Stepwise mutation of a minibinder against a winged helix-turn-helix protein

The target was the winged helix-turn-helix domain-containing protein from Candidatus Borrarchaeum sp.

Target sequence: MTLDMTDILIQSSPFPPIEEVLSSKGKIKILKILTHYEELNISEIVRRAQLNHATVTQHLDYFKTIGIVEEKSFGRIKIYRLSPEDAIVKVIRDLMESWEHSELSNNTRNSYV

Starting design, an 87-residue minibinder and the first parent: SIRARLARLFSRFRRFVQRKLRELRERRGEEGEEELEEFEDDAMDQLEDMLSVLAAMASGEESEEALERRLDELEEEFERFVEKFAQ

Backbone model:
Amino acid sequence: MTLDMTDILIQSSPFPPIEEVLSSKGKIKILKILTHYEELNISEIVRRAQLNHATVTQHLDYFKTIGIVEEKSFGRIKIYRLSPEDAIVKVIRDLMESWEHSELSNNTRNSYV
Amino acid sequence: SIRARLARLFSRFRRFVQRKLRELRERRGEEGEEELEEFEDDAMDQLEDMLSVLAAMASGEESEEALERRLDELEEEFERFVEKFAQ
């Protein structure tokens, strides 16, 4: 069977499951977190995203597969960060930072003219 | 290259979203909050579609011609997204 992400995500159901809809927002939330904190382990991401562990693992694996997240291992500890030298990742970082300012850091934004 | 086209589309998307978020944050009241929420939801959907093309590239299973068609469709979708939120 050829791997077809569209077939896997769509063909098994006439409508996307509710988890799939929420996972779009979950993916963005993880991108915002990884923009704000340079390197985090899985537990820190789970805590900050307020998503269950399985969901975070799934999203991180997705990001690793597409090449925008790097995983580093230090013994049993795994650290995640956005890929620092990728041109597309640099655009994502800038976007998420701007987006986060509109939601989370109004005081910091108000300090800049 | 196909990746360079996608990177330029990401840059266009970023610039549009940043400008629109700035505009919407200057609006006051319930009407502005509703428009901001709608824009953010649609921008998240657009970003997910752009990431899906990146995933297709990473899979290595699609020809250059197929990826070019995906990019053509993605660019058309982006233009509709921009048009929906243009003033």
């Amino acid at each position: 069977m050829t791997l077809d992400m569209t077939d896997i995500l769509i063909q098994s159901s006439p409508f996307p499951p509710i988890e799939e809809v929420l996972s779009s927002k979950g993916k963005i939330k993880i991108l915002k977190i990884l923009t704000h904190y340079e390197e985090l382990n899985i537990s820190e991401i789970v805590r900050r995203a307020q998503l269950n562990h399985a969901t975070v693992t799934q999203h991180l694996d997705y990001f690793k597969t597409i090449g925008i997240v790097e995983e580093k291992s230090f013994g049993r500890i795994k650290i995640y960060r956005l890929s620092p030298e990728d041109a597309i990742v640099k655009v994502i970082r800038d976007l998420m930072e701007s987006w986060e300012h509109s939601e989370l850091s109004n005081n910091t934004r108000n300090s800049y003219v | 290259s196909i990746r360079a086209r996608l990177a330029r589309l990401f840059s266009r998307f970023r610039r549009f979203v940043q400008r629109k978020l700035r505009e919407l944050r200057e609006r006051r009241g319930e009407e502005g909050e509703e428009e901001l929420e709608e824009f953010e939801d649609d921008a998240m959907d657009q970003l997910e579609d752009m990431l899906s093309v990146l995933a297709a590239m990473a899979s290595g299973e699609e020809s250059e011609e197929a990826l070019e068609r995906r990019l053509d469709e993605l660019e058309e979708e982006f233009e509709r997204f921009v048009e929906k939120f243009a003033q």

All structures and all changes in binding described here were computed with a structure prediction model; none was measured in the laboratory.

Step 1. The first set of mutations was R14→P, E48→S, A55→L and R70→H. Predicted binding was much weaker than for the parent, which was kept. In the parent, R14 on binder helix 1 packed against target V91, D94 and L95 and formed a salt bridge with D94, while E48 on helix 2 bridged K27 and hydrogen-bonded to S24. A55 only grazed Y62 and I66, and R70 had no steady contact. The variant had no reliable predicted pose, so no new contacts could be read. Proline carries no charge and tends to break helices, which probably contributed.

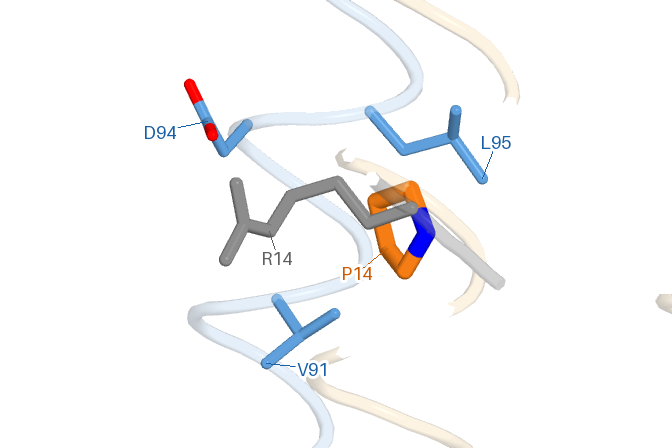
Binder mutation R14→P, with the old side chain in gray, the new one in orange and target residues V91, D94 and L95 in blue, the variant laid onto the earlier pose. Here and below, any dashes link polar atoms that lie close in one sampled model; some don't hold up in repeat predictions, and the text doesn't count them.

Step 2. L6→K and E61→K were introduced together. The variant ranked far lower than the parent in predicted affinity, and neither mutation was carried forward. L6, on helix 1, had packed against target I88; E61, in a loop, had made no steady contact. The model could not place the new complex with confidence. A likely factor is that lysine put a positive charge where a nonpolar side chain had met isoleucine.

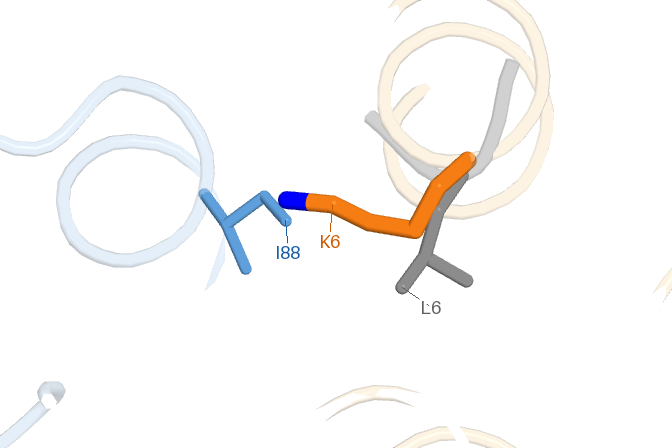
Binder mutation L6→K near target I88, laid onto the earlier pose.

Step 3. The mutations were R25→A, E40→N, M44→P and A58→V. Together they were expected to reduce affinity severely, and the parent stayed in place. R25, on helix 1, had packed against target S102. On helix 2, E40 had hydrogen-bonded to W99 while lying close to the like-charged E103, M44 had packed on I28 and W99, and A58 had touched I66. None of these contacts could be followed into the variant, whose pose was uncertain. Proline within helix 2 was a plausible source of disruption, though the set was not separated.

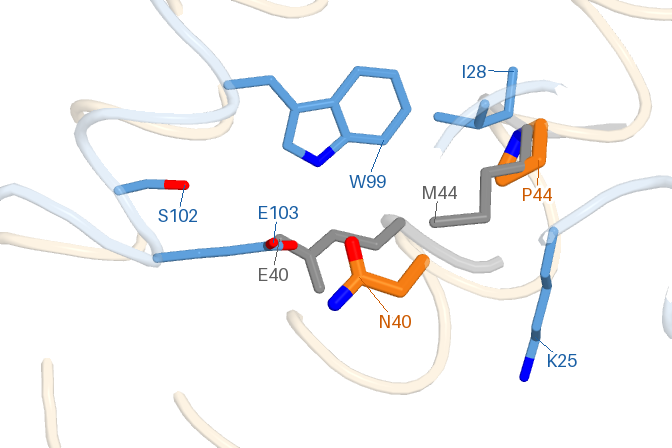
Binder mutations M44→P and E40→N, with target residues K25, I28, W99, S102 and E103, laid onto the earlier pose.

Step 4. Two helix 1 residues were changed, F13→Y and Q18→R. Predicted binding fell sharply, so the parent was retained. F13 had packed against target L95. Q18 had made two hydrogen bonds, one to the backbone of D94 and one to S98, and had also packed on S98. With no dependable pose for the variant, the fate of these contacts is unknown. Arginine is longer than glutamine and charged, so it may have been a poor replacement in this spot.

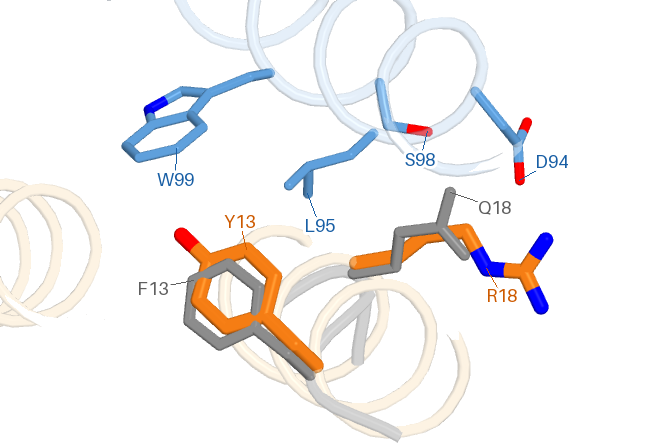
Binder mutations Q18→R and F13→Y, with target residues D94, L95, S98 and W99, laid onto the earlier pose.

Step 5. Helix 2 received D41→E, E48→R, L51→M and A55→G. The combination ranked much lower than the parent on predicted affinity and was dropped. D41 had formed a salt bridge with target K25, and E48 one with K27. L51 had lightly touched a nonpolar group including Y62, I66 and I92, and A55 had grazed Y62 and I66. The model gave no trustworthy arrangement for the variant. E48→R replaced a negative charge with a positive one facing a lysine, which probably caused repulsion.

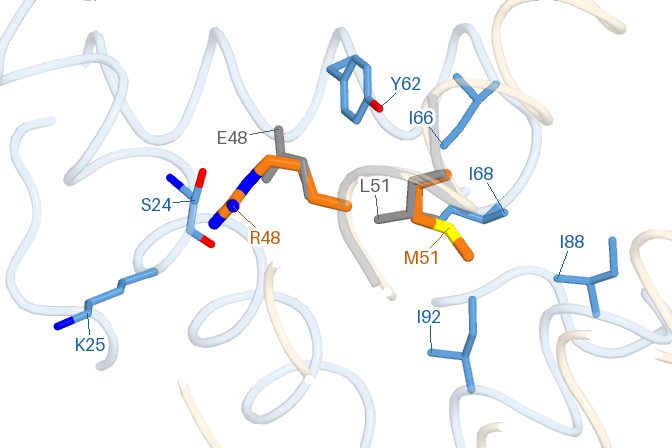
Binder mutations L51→M and E48→R, with target residues S24, K25, Y62, I66, I68, I88 and I92, laid onto the earlier pose.

Step 6. Q18→V on helix 1 was combined with A43→W on helix 2. A large loss of affinity was expected, and the parent did not change. Q18 had held the backbone of target D94 and the residue S98 through hydrogen bonds; A43 had packed against W99. The variant's interface could not be predicted reliably. Valine cannot make the side-chain hydrogen bonds of glutamine, a probable cost, but the much larger tryptophan may have mattered as well.

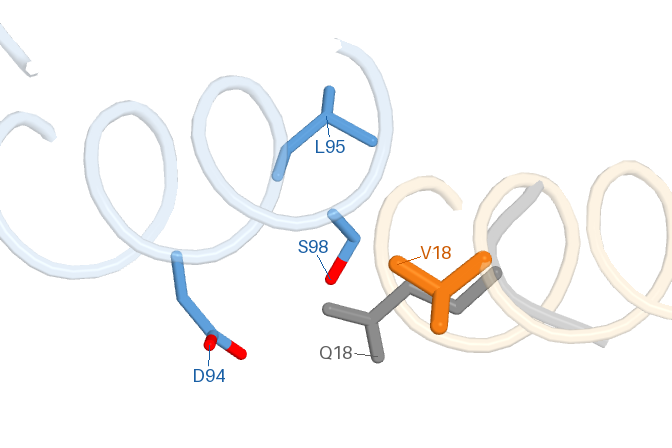
Binder mutation Q18→V near target D94, L95 and S98, laid onto the earlier pose.

Step 7. The mutations F10→L, R25→A, M44→W and A58→V were made at once. Predicted binding was again far weaker, and the parent was kept. F10, on helix 1, had packed on target I88, V91 and I92, and R25 on S102. On helix 2, M44 had covered I28 and W99, and A58 had met I66. No confident placement emerged for the variant. Tryptophan is much bulkier than methionine and may not have fitted, but the contacts do not show which mutation did the damage.

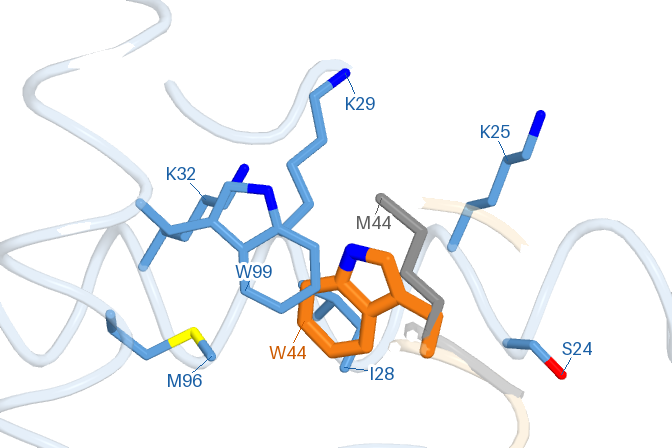
Binder mutation M44→W, with target residues S24, K25, I28, K29, K32, M96 and W99, laid onto the earlier pose.

Step 8. A58→L, near the end of helix 2, was paired with E61→Q in the following loop. The pair was expected to reduce affinity greatly, and the parent remained. A58 had packed on target I66, whereas E61 had made no steady contact. Here the predicted binder shifted on the target, and neither new residue kept a steady contact. Leucine's larger size may have been hard to accommodate where alanine had sat.

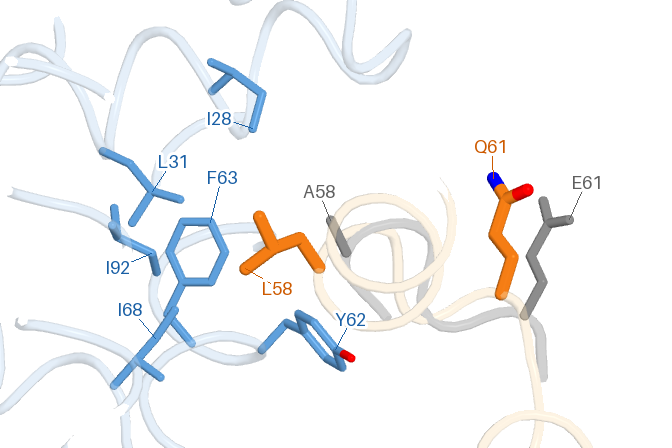
Binder mutations A58→L and E61→Q, with target residues I28, L31, Y62, F63, I68 and I92, the old binder laid onto the new pose.

Step 9. L6→F and L21→N were both placed on helix 1. The variant ranked far below the parent in predicted affinity and was not adopted. L6 had packed against target I88, and L21 against W99. Neither contact could be traced afterwards, because the predicted pose was unreliable. Asparagine is polar and probably a weaker partner than leucine for the tryptophan, although the larger phenylalanine at position 6 could also have contributed.

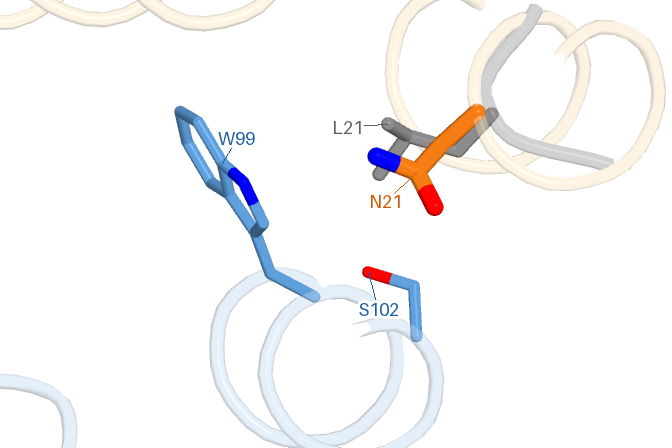
Binder mutation L21→N near target W99 and S102, laid onto the earlier pose.

Step 10. Q18→N on helix 1 was tested with E61→F in the loop. Predicted affinity dropped heavily, leaving the parent in place. Q18 had hydrogen-bonded to the backbone of target D94 and to S98, while E61 had lacked steady contact. The variant could not be positioned with confidence. Asparagine has the same amide group as glutamine on a shorter side chain, so it may not have reached both partners.

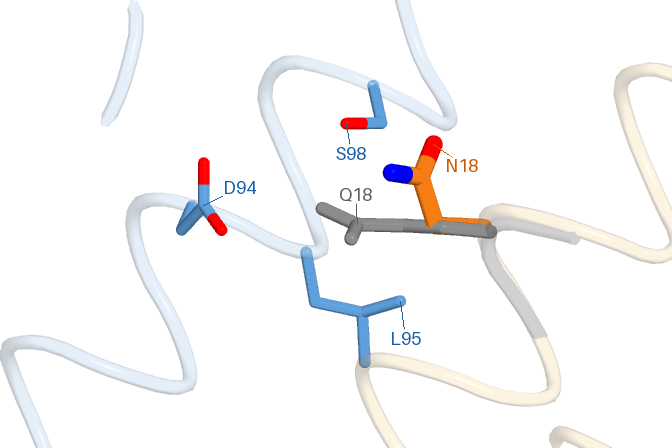
Binder mutation Q18→N near target D94, L95 and S98, laid onto the earlier pose.

Step 11. This set comprised V17→L, E40→R, L51→V and L54→M. Binding was predicted to be much weaker, and the parent was carried on unchanged. V17, on helix 1, had packed on target L95. On helix 2, E40 had contacted W99, L51 had brushed nonpolar residues including Y62 and I66, and L54 had packed on I88. The model lost a reliable pose. Three of the four changes exchanged one nonpolar side chain for another, and the earlier contacts do not explain so large a loss.

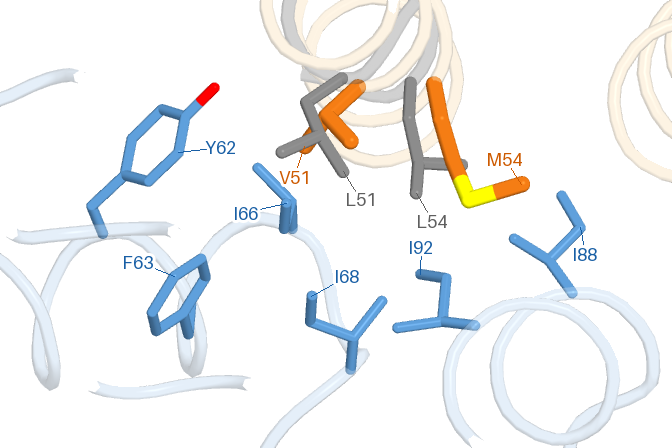
Binder mutations L51→V and L54→M, with target residues Y62, F63, I66, I68, I88 and I92, laid onto the earlier pose.

Step 12. S11→E on helix 1 was joined by L47→F on helix 2. Together they were expected to enhance affinity, and the variant became the new parent. Position 11 only grazed target V91 both before and after. L47 had packed on I28 alone, whereas F47 reached I28, L31, I92, L95 and M96. E40 lost its contacts with W99 in the same model. The larger aromatic side chain probably gained more nonpolar contact than was given up elsewhere, though the two mutations were not tested apart.

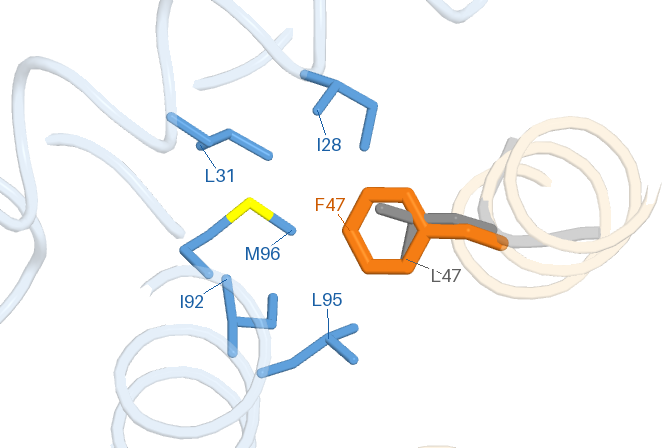
Binder mutation L47→F, with target residues I28, L31, I92, L95 and M96.

Step 13. F10→T and L21→V were introduced on helix 1 of the new parent. The result was a much lower predicted ranking, and both were discarded. F10 had packed on target I88, V91 and I92, and L21 on W99. No dependable pose was returned. Threonine is smaller and more polar than phenylalanine, so it probably filled the nonpolar site poorly.

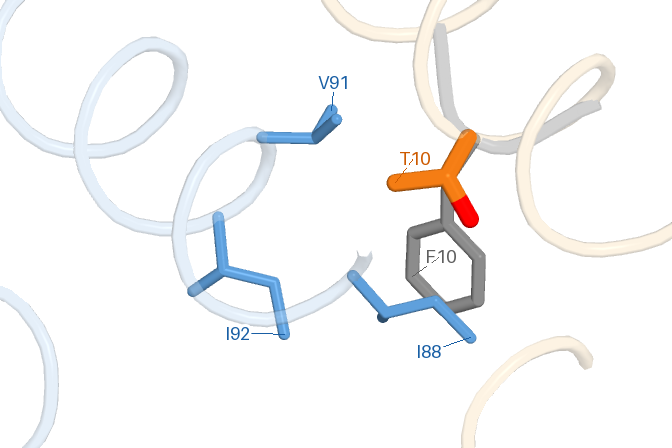
Binder mutation F10→T near target I88, V91 and I92, laid onto the earlier pose.

Step 14. The mutations were L6→Q, R25→F, E48→A and L54→G. Predicted binding weakened drastically, and the step 12 parent was kept. L6 and L54 had both packed on target I88. R25 had hydrogen-bonded to the backbone of S98, and E48 had formed a salt bridge with K27. The variant's pose was not credible enough to show replacements. The set removed nonpolar side chains and charges alike, which plausibly weakened several contacts at once.

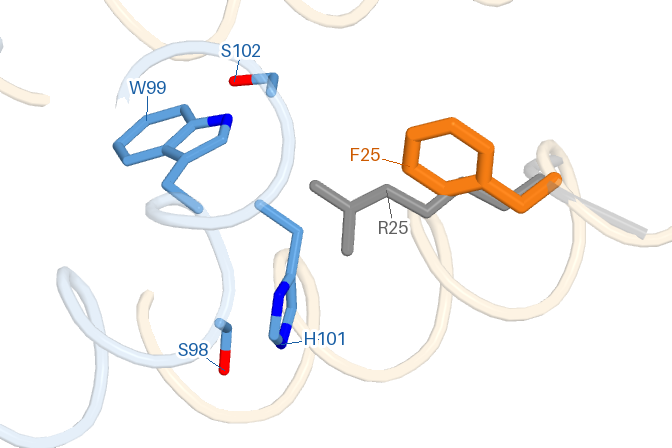
Binder mutation R25→F, with target residues S98, W99, H101 and S102, laid onto the earlier pose.

Step 15. A7→L on helix 1 was combined with D41→E, D45→L and E48→D on helix 2. Predicted binding was stronger, and all four mutations passed into the new parent. L7 packed on target A87 as well as I88. E41 formed a salt bridge with K25, which D41 had barely touched, and packed on V21. L45 packed on E20 and V21, where D45 had only grazed S24. D48 kept the salt bridge with K27 and added a hydrogen bond to S24; E40 also regained its hydrogen bond to W99. Added nonpolar contact and retained negative charge near the lysines probably both helped, but their shares are unknown.

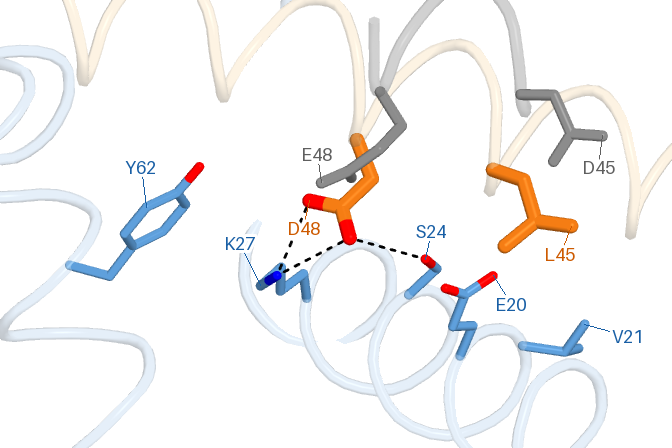
Binder mutations E48→D and D45→L, with target residues E20, V21, S24, K27 and Y62.

Step 16. Q18→N, L21→S, S52→F and L54→A were applied to the step 15 parent. Affinity was expected to fall steeply, so that parent stood. Q18 had hydrogen-bonded to the backbone of target D94 and to S98, L21 had packed on W99, and L54 on I66 and I88. S52 had only skimmed Y62. The variant had no settled pose. Serine and alanine are smaller than the leucines they replaced, a likely loss of nonpolar contact.

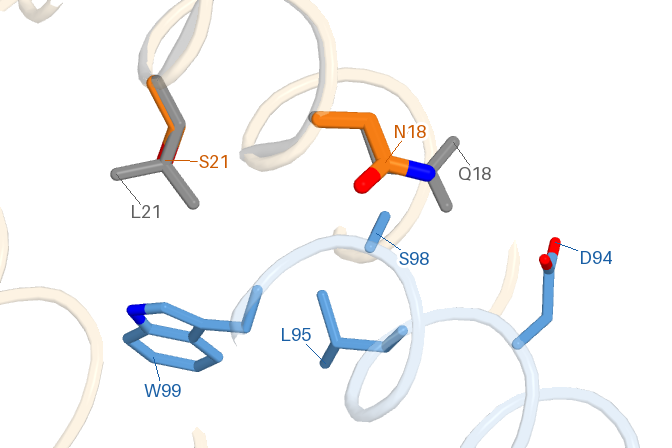
Binder mutations Q18→N and L21→S, with target residues D94, L95, S98 and W99, laid onto the earlier pose.

The step 15 variant was therefore the best design overall, with predicted binding far stronger than that of the starting design. It carried S11→E, L47→F, A7→L, D41→E, D45→L and E48→D.

Final design: SIRARLLRLFERFRRFVQRKLRELRERRGEEGEEELEEFEEDAMLQFDDMLSVLAAMASGEESEEALERRLDELEEEFERFVEKFAQ

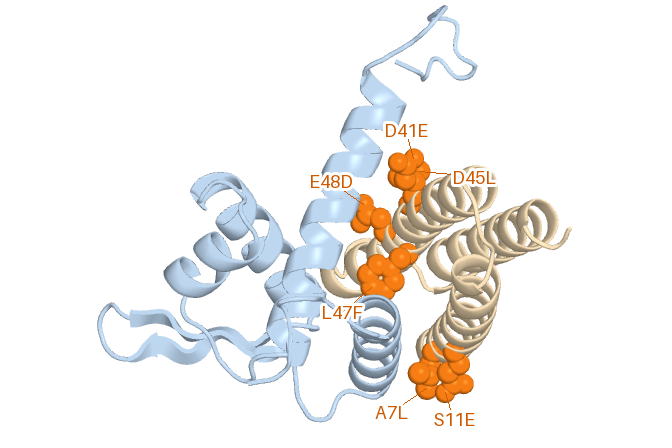
The whole final complex, with the target in pale blue, the binder in pale orange and side chains that differ from the start as orange spheres.

What this target wants from a binder

The predictions favored a nonpolar face on helix 1, with L6, L7, F10, F13, V17 and L21 set against target I88, I92, L95 and W99. Polar replacements at 6, 10 and 21 appeared only in sets that failed, but so did some nonpolar ones, such as L6→F and F10→L, so size may matter too. Q18 is best left as glutamine: arginine, valine and asparagine all accompanied large predicted losses, though never alone.

On helix 2, a large aromatic residue at 47 was favored over the target's nonpolar patch from I28 to M96, and leucine at 45 beside V21. Acidic residues suited positions 41 and 48, facing K25 and K27. At 48, serine, arginine and alanine came only with losses, while D41→E occurred in both a failed and a successful set, so its effect depended on its companions or was small. Proline within either helix, and larger residues at A58, are best avoided. Because every step combined mutations, these remain cautious preferences rather than proven rules.